# Shaping a nanobody against a DUF2281 protein

The starting design is a nanobody with no reliably modelled position on its target, a bacterial DUF2281 domain-containing protein. Every structure and binding outcome here is computed, with no affinity measurement behind it.

Target: MLPTFNADKNLETALLKLLERYSLEDIVETLYGYTDLQAELAKILQQDQAAANWDRQADALNIACEMLHEIYDDELDYLID

Starting nanobody: ELQLVESGGGLVQAGGSLTVSCAASGDNFYLLTMGWSRQAPGKERELVAEITRRGTTKYADTVKGRFTISRDNAKNTLYLQMNSLKPEDTAMYYCAARRPGGRRPENRHWGQGTQVTVSG

The predicted pose of the binder on its target:
Amino acid sequence: MLPTFNADKNLETALLKLLERYSLEDIVETLYGYTDLQAELAKILQQDQAAANWDRQADALNIACEMLHEIYDDELDYLID
Amino acid sequence: ELQLVESGGGLVQAGGSLTVSCAASGDNFYLLTMGWSRQAPGKERELVAEITRRGTTKYADTVKGRFTISRDNAKNTLYLQMNSLKPEDTAMYYCAARRPGGRRPENRHWGQGTQVTVSG
Repeated sequence: MLPTFNADKNLETALLKLLERYSLEDIVETLYGYTDLQAELAKILQQDQAAANWDRQADALNIACEMLHEIYDDELDYLID
Repeated sequence: ELQLVESGGGLVQAGGSLTVSCAASGDNFYLLTMGWSRQAPGKERELVAEITRRGTTKYADTVKGRFTISRDNAKNTLYLQMNSLKPEDTAMYYCAARRPGGRRPENRHWGQGTQVTVSG
């Protein structure tokens, strides 16, 4: 039988609620910001291996942000409001 | 609290160049997405350019190829180099800061602005 379906449903439900209020680009950019912050904090704490791991994740998410921006040319929607 | 102070505005002839600067105070400048917006009299404020901490840039179509945004995280300073200026670039130019993902105008911290006037 499937693993606990509620754990998977809880994460999906939370993400779907966020997507009602935020675009996918907003959410991915926020995740980029989180990983970028963790990389900087790890550098400050001289945790080189942790900093490198966070940095790789931030790079991947930054690339995703760039690709999503190329797909969505809707920057003006936020400024017209 | 973050404070943003723009400078470098002025009067310039069409076809000319100008650099505006934004000095930031606060410990978190280097984490923020920084940008320039502009507002001409009687018009809505529009995004001109943005730059992330890692240097990823985007530009409004109306300025692409003429304007260059850059940042110096060690000096907590944001720049906008404006070339081939046109009278329609005349506006109050505002520095703005936001967290990644906080793209709505209400989630931005704004400076007081610096006036750029392009004559001719």

Numbering runs sequentially along each chain. Substitutions are always in the nanobody, whose binding loops are CDR1, CDR2 and CDR3. Each variant is built on and compared with the parent, the best design so far.

## Leu31Ile, Arg53Gly, Lys58Asn and Gly101Ser

With no contacts to go on, what should we expect from Leu31Ile, Arg53Gly, Lys58Asn and Gly101Ser, spread across all three loops?

The variant is predicted to bind worse and remains unplaced. Losing two positive charges may matter against this acidic target, but no contacts confirm that.

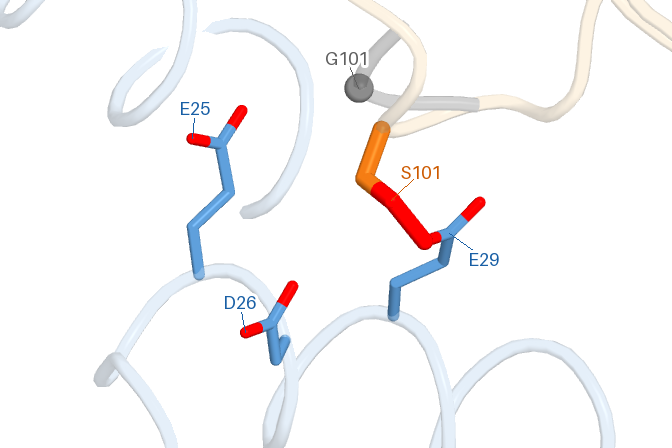
Gly101Ser near target Glu25, Asp26 and Glu29, with the parent overlaid on the variant's pose (old residue gray, new orange, target blue). Here and below, any dashes link polar atoms that lie close in one sampled model; the text follows the consensus of the predictions, so the two can differ.

## Tyr30Leu, Arg53Gly, Pro105Met and Arg108Lys

How does Arg53Gly fare alongside Tyr30Leu in CDR1 and Pro105Met and Arg108Lys in CDR3, none with known partners?

Predicted binding is weaker. An aromatic ring, a charge and a rigid proline go together, and without a dependable pose their effects cannot be traced.

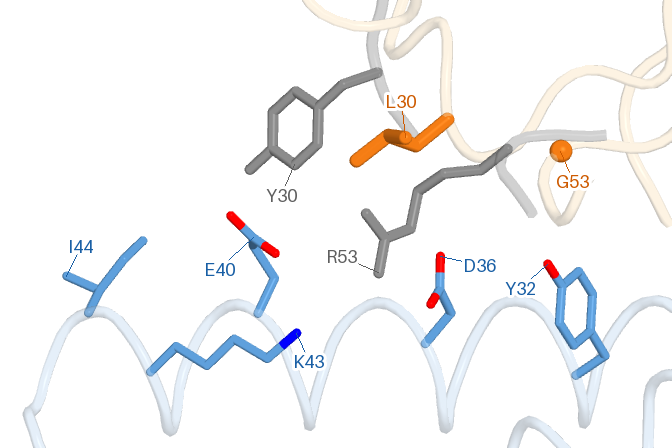
Arg53Gly and Tyr30Leu with target Tyr32, Asp36 and Glu40.

## Pro100Gly, Gly101Leu, Arg104Leu and Arg108Lys

What if only the unplaced CDR3 changes, through Pro100Gly, Gly101Leu, Arg104Leu and Arg108Lys?

The set is computed to be unfavorable. The loop becomes greasier and less positive, but no trustworthy interface emerges to explain the result.

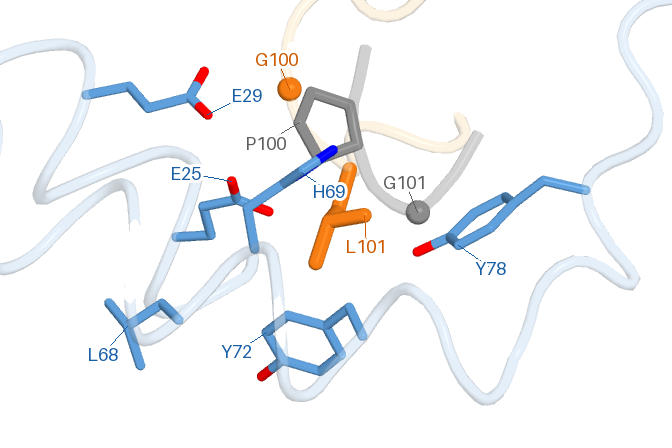
Gly101Leu and Pro100Gly near target Glu25, Glu29 and His69, with the parent overlaid on the variant's pose.

## Arg53Leu

What does Arg53Leu do alone, making a charged CDR2 residue with no assigned contacts hydrophobic?

It is predicted to impair binding, and the placement stays uncertain. In this background arginine seems preferable to leucine, perhaps for its charge.

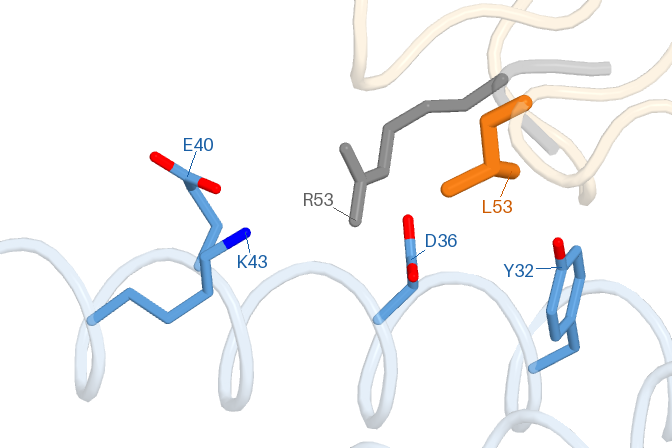
Arg53Leu with target Tyr32, Asp36, Glu40 and Lys43.

## Phe29Arg, Leu31Arg, Lys58Asn and Gly101Asn

How does the unplaced nanobody respond when Phe29Arg and Leu31Arg add positive charge to CDR1, together with Lys58Asn and Gly101Asn?

It is predicted to bind worse and still finds no definite site. Extra positive charge is apparently not enough.

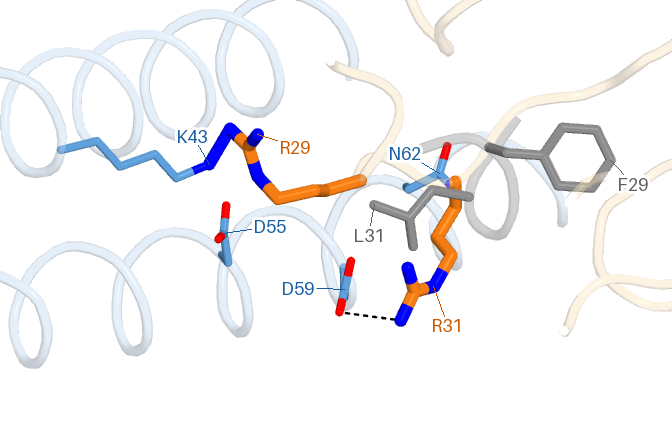
Leu31Arg and Phe29Arg near target Lys43, Asp55, Asp59 and Asn62, with the parent overlaid on the variant's pose.

## Tyr30Lys, Gly101Asn, Arg103His and Pro105Val

What follows from Tyr30Lys, Gly101Asn, Arg103His and Pro105Val, which in effect move a charge from CDR3 to CDR1, again without known contacts?

Predicted binding weakens, with no reliable structure to say why. The starting design is still the parent.

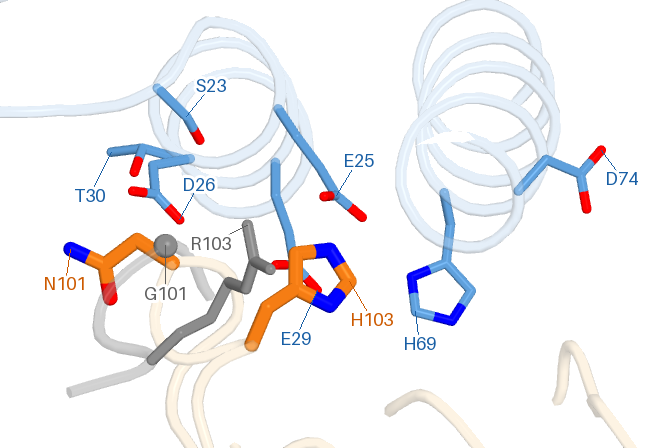
Arg103His and Gly101Asn with target Ser23, Glu25, Asp26 and Glu29.

## Thr52Asn

Thr52 in CDR2 has no established partner either. What comes of Thr52Asn, one small polar residue for another?

The variant is predicted to bind far better and becomes the parent. The nanobody now takes a defined position against the target's helices, with its Asn52 hydrogen-bonded to target Asn62. Asparagine's amide reaches farther than threonine's hydroxyl and can both donate and accept hydrogen bonds, which plausibly helps seat CDR2.

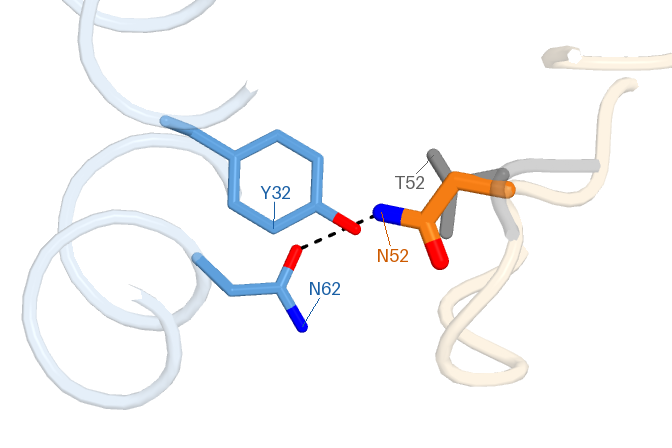
Thr52Asn with target Tyr32 and Asn62.

## Leu31Ile, Asn52Gly, Arg99Lys and Gly101Phe

In the nanobody, Leu31 grazes target Glu40, Asn52 bonds to target Asn62, Arg99 has no lasting partner, and Gly101 skims target Asp26, Glu29 and Thr30. What do Leu31Ile, Asn52Gly, Arg99Lys and Gly101Phe do?

Predicted binding is far weaker, and the defined pose disappears. Removing the Asn52 amide is a likely cause, though the bulky phenylalanine could contribute.

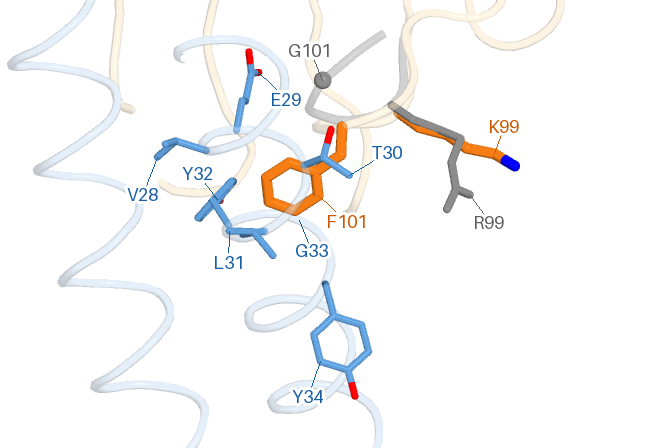
Gly101Phe and Arg99Lys near target Glu29, Thr30 and Gly33, with the variant overlaid on the parent's pose.

## Asn52Gly, Pro100Ala, Gly101Asn and Arg108Trp

The nanobody's Pro100 rests against target Glu29, Tyr32 and Gly33, while its Arg108 makes no consistent contact. What if Asn52Gly comes with Pro100Ala, Gly101Asn and Arg108Trp?

This is computed to be strongly unfavorable, and the placement is again lost. Both glycine variants point toward position 52, although neither isolates it, and losing the proline's fit may also cost.

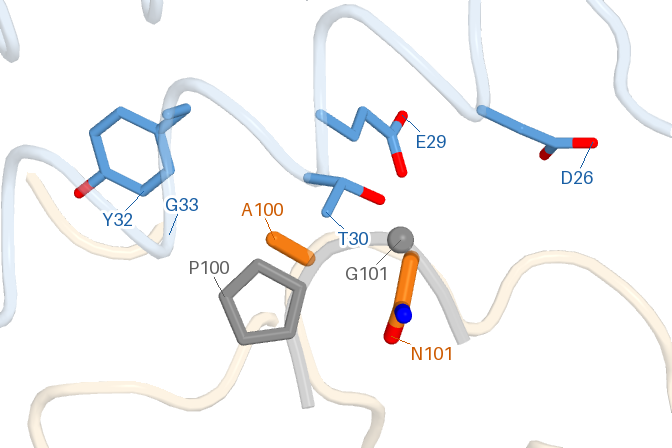
Pro100Ala and Gly101Asn with target Glu29, Thr30, Tyr32 and Gly33.

## Asn28Leu, Tyr30Asn, Arg53Gly and Lys58Arg

In CDR1, Asn28 has no steady partner and Tyr30 hydrogen-bonds to target Glu40. In CDR2, Arg53 forms salt bridges with target Asp36 and Glu40 but lies near the target's positive Lys43, while Lys58 pairs with target Glu25 and leans on target His69. Where do Asn28Leu, Tyr30Asn, Arg53Gly and Lys58Arg lead?

Predicted binding is stronger, and all four carry forward. Arg58 keeps the lysine's contacts and adds a hydrogen bond to target His69. Asn30 and Gly53 touch only lightly, but Leu28 now lies against target Glu40, and the unchanged Leu31 settles onto target Asp36, Leu37 and Glu40.

Removing two large side chains may let CDR1 close in while easing repulsion from target Lys43. The gains seem to outweigh the lost bonds, including some from the nanobody's Arg103 and Arg104, but no single substitution can take the credit.

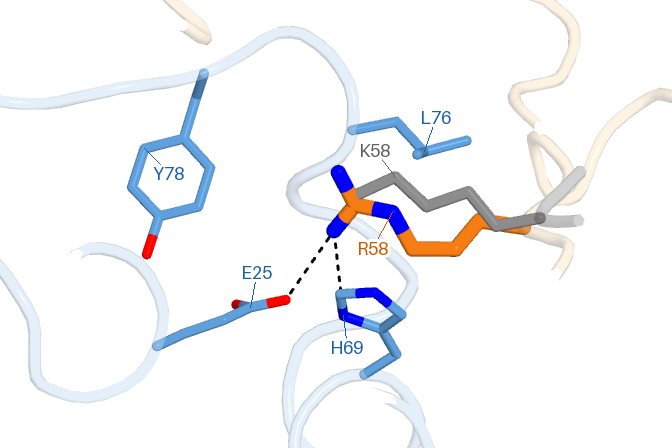
Lys58Arg with target Glu25, His69, Leu76 and Tyr78.

## Leu31Ile, Gly53Arg, Arg58Asn and Arg99Lys

With Leu31 and Arg58 thus engaged, Gly53 brushes target Tyr32 and Arg99 bonds to the backbone of target Gly33. What is the effect of Leu31Ile, Gly53Arg, Arg58Asn and Arg99Lys?

Together they are predicted to impair binding. Arg53 regains its salt bridges, along with its closeness to target Lys43. Asn58 holds target His69 but loses the charge pair with target Glu25, and the nanobody's Leu28, Ile31 and Lys99 lose their hold. Restored salt bridges apparently need not repay losses elsewhere.

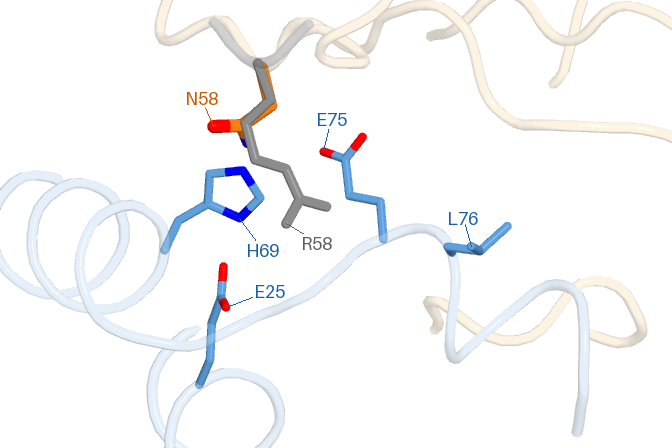
Arg58Asn with target Glu25, His69, Glu75 and Leu76.

## Arg54Asn

Arg54 in CDR2 forms salt bridges with target Asp36, Asp55 and Asp59 and lies along target Tyr32, Ala58 and Asn62. How does Arg54Asn compare?

It is predicted to bind far worse, with no dependable pose left. A short, neutral amide can neither span that acidic cluster nor offset its charge, which suggests that Arg54 is an anchor.

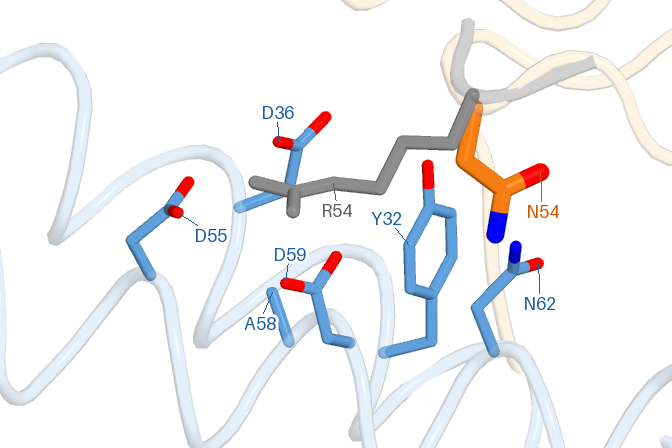
Arg54Asn near target Tyr32, Asp36, Asp55 and Asp59, with the variant overlaid on the parent's pose.

## Asn52His

The nanobody's Asn52 sits against target Tyr32 and bonds to target Asn62. What happens when Asn52His puts a polar ring there?

The substitution is computed to be unfavorable. Yet histidine keeps both contacts and also reaches target Glu29 and Cys65, so the contacts alone do not explain it. Perhaps the ring crowds a site that asparagine fits.

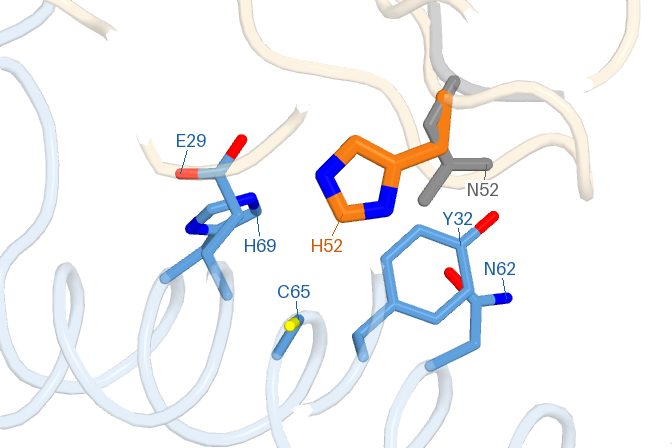
Asn52His with target Glu29, Tyr32, Asn62 and Cys65.

## Leu31Ile

Leu31 in CDR1 covers target Asp36, Leu37 and Glu40. Does moving its branch point, with Leu31Ile alone, matter?

Predicted binding is essentially unchanged, and the parent stays. Isoleucine covers the same residues, although the nanobody's Leu28 loses contact with target Glu40. This substitution alone therefore seems unlikely to explain the earlier losses that included it.

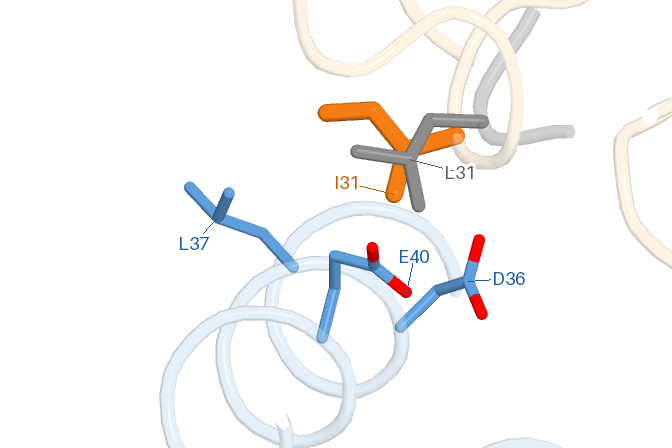
Leu31Ile with target Asp36, Leu37 and Glu40.

## Thr33Ile, Gly55Gln, Thr56Ser and Pro105Ser

Thr33 in CDR1 just reaches target Glu29, and Thr56 in CDR2 hydrogen-bonds to target Asn62 and Glu66. The nanobody's Gly55 and Pro105 have no steady partners. What do Thr33Ile, Gly55Gln, Thr56Ser and Pro105Ser bring?

They are predicted to improve binding, and this variant becomes the parent. Ile33 presses against target Glu29, Ser56 preserves the hydroxyl's bonds, Gln55 stays free, and Ser105 grazes target Ile80. Isoleucine may better cover the glutamate's hydrocarbon stem, though its contribution is not isolated.

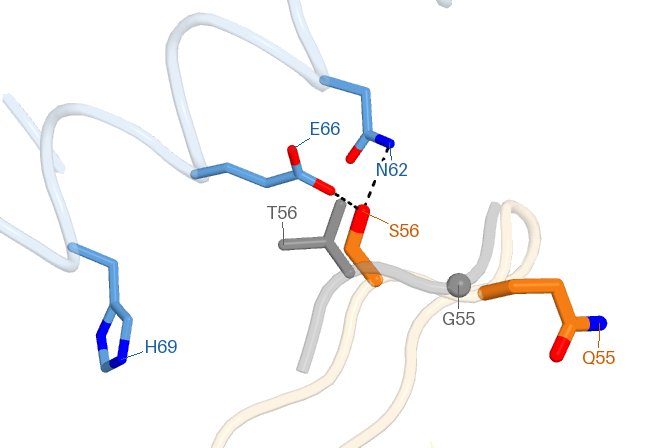
Thr56Ser and Gly55Gln with target Asn62, Glu66 and His69.

## Leu28Ile, Phe29Arg, Ile33Thr and Gly101Phe

In the nanobody, Leu28 meets target Glu40, Phe29 is unengaged, and both Ile33 and the backbone of Gly101 contact target Glu29. What results from Leu28Ile, Phe29Arg, Ile33Thr and Gly101Phe?

Predicted binding is much weaker, so the parent is kept. Phe101 lies on target Thr30 and Tyr34, but the backbone hydrogen bond is gone and the pose shifts. In CDR1, Ile28 disengages, Arg29 and Thr33 touch only faintly, Asn30 loses its bond to target Glu40, and Leu31 leaves target Asp36 and Leu37. The new ring may pry the nanobody out of position, though the CDR1 substitutions could also be responsible.

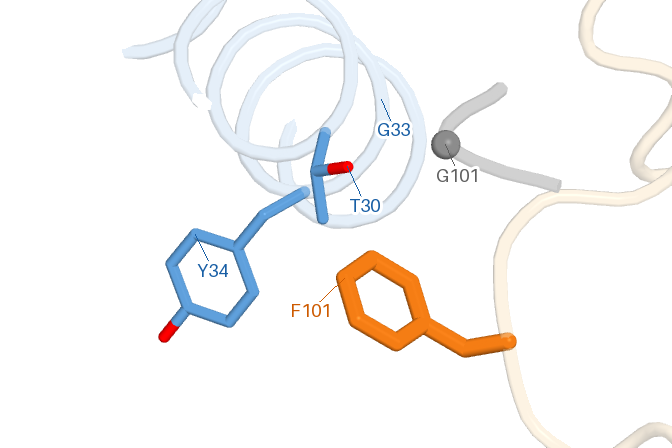
Gly101Phe near target Thr30, Gly33 and Tyr34, with the parent overlaid on the variant's pose.

## What this target wants from a binder

The best design, predicted to bind far better than the start, carries Asn28Leu, Tyr30Asn, Thr33Ile, Thr52Asn, Arg53Gly, Gly55Gln, Thr56Ser, Lys58Arg and Pro105Ser.

Its sequence: ELQLVESGGGLVQAGGSLTVSCAASGDLFNLLIMGWSRQAPGKERELVAEINGRQSTRYADTVKGRFTISRDNAKNTLYLQMNSLKPEDTAMYYCAARRPGGRRSENRHWGQGTQVTVSG

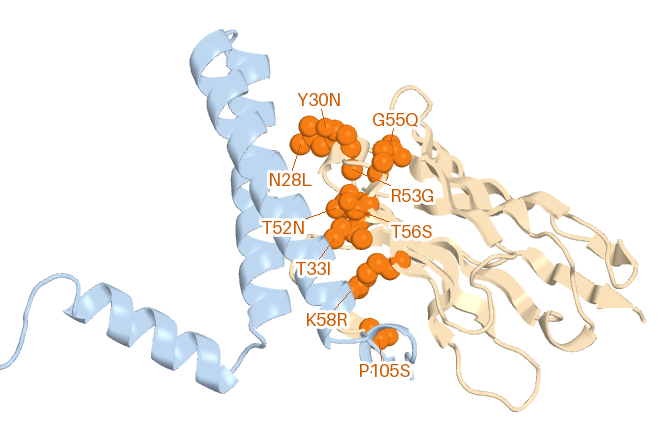
The final complex, with the target pale blue, the nanobody pale orange and side chains that differ from the start as orange spheres.

The predictions most clearly favor two CDR2 residues, each tested alone: Asn52, facing target Asn62, and Arg54, reaching target Asp36, Asp55 and Asp59. Around them, the modelled interface uses a hydroxyl at 56 for target Asn62 and Glu66, Arg58 for target Glu25 and His69, Arg98 for target Glu29, and Arg103 for target Glu25 and Asp26.

Acidic as this surface is, the predictions also favor nonpolar residues against its helix: Leu28, leucine or isoleucine at 31, Ile33 and Pro100. Glycine appears safest at 101, although its replacements never come alone.

They disfavor shortening and neutralizing Arg54, or putting threonine, glycine or histidine at 52. Positive charge seems to help only where it fits, since the best design gives up the salt bridges of Arg53, beside target Lys43, and has a more closely seated CDR1.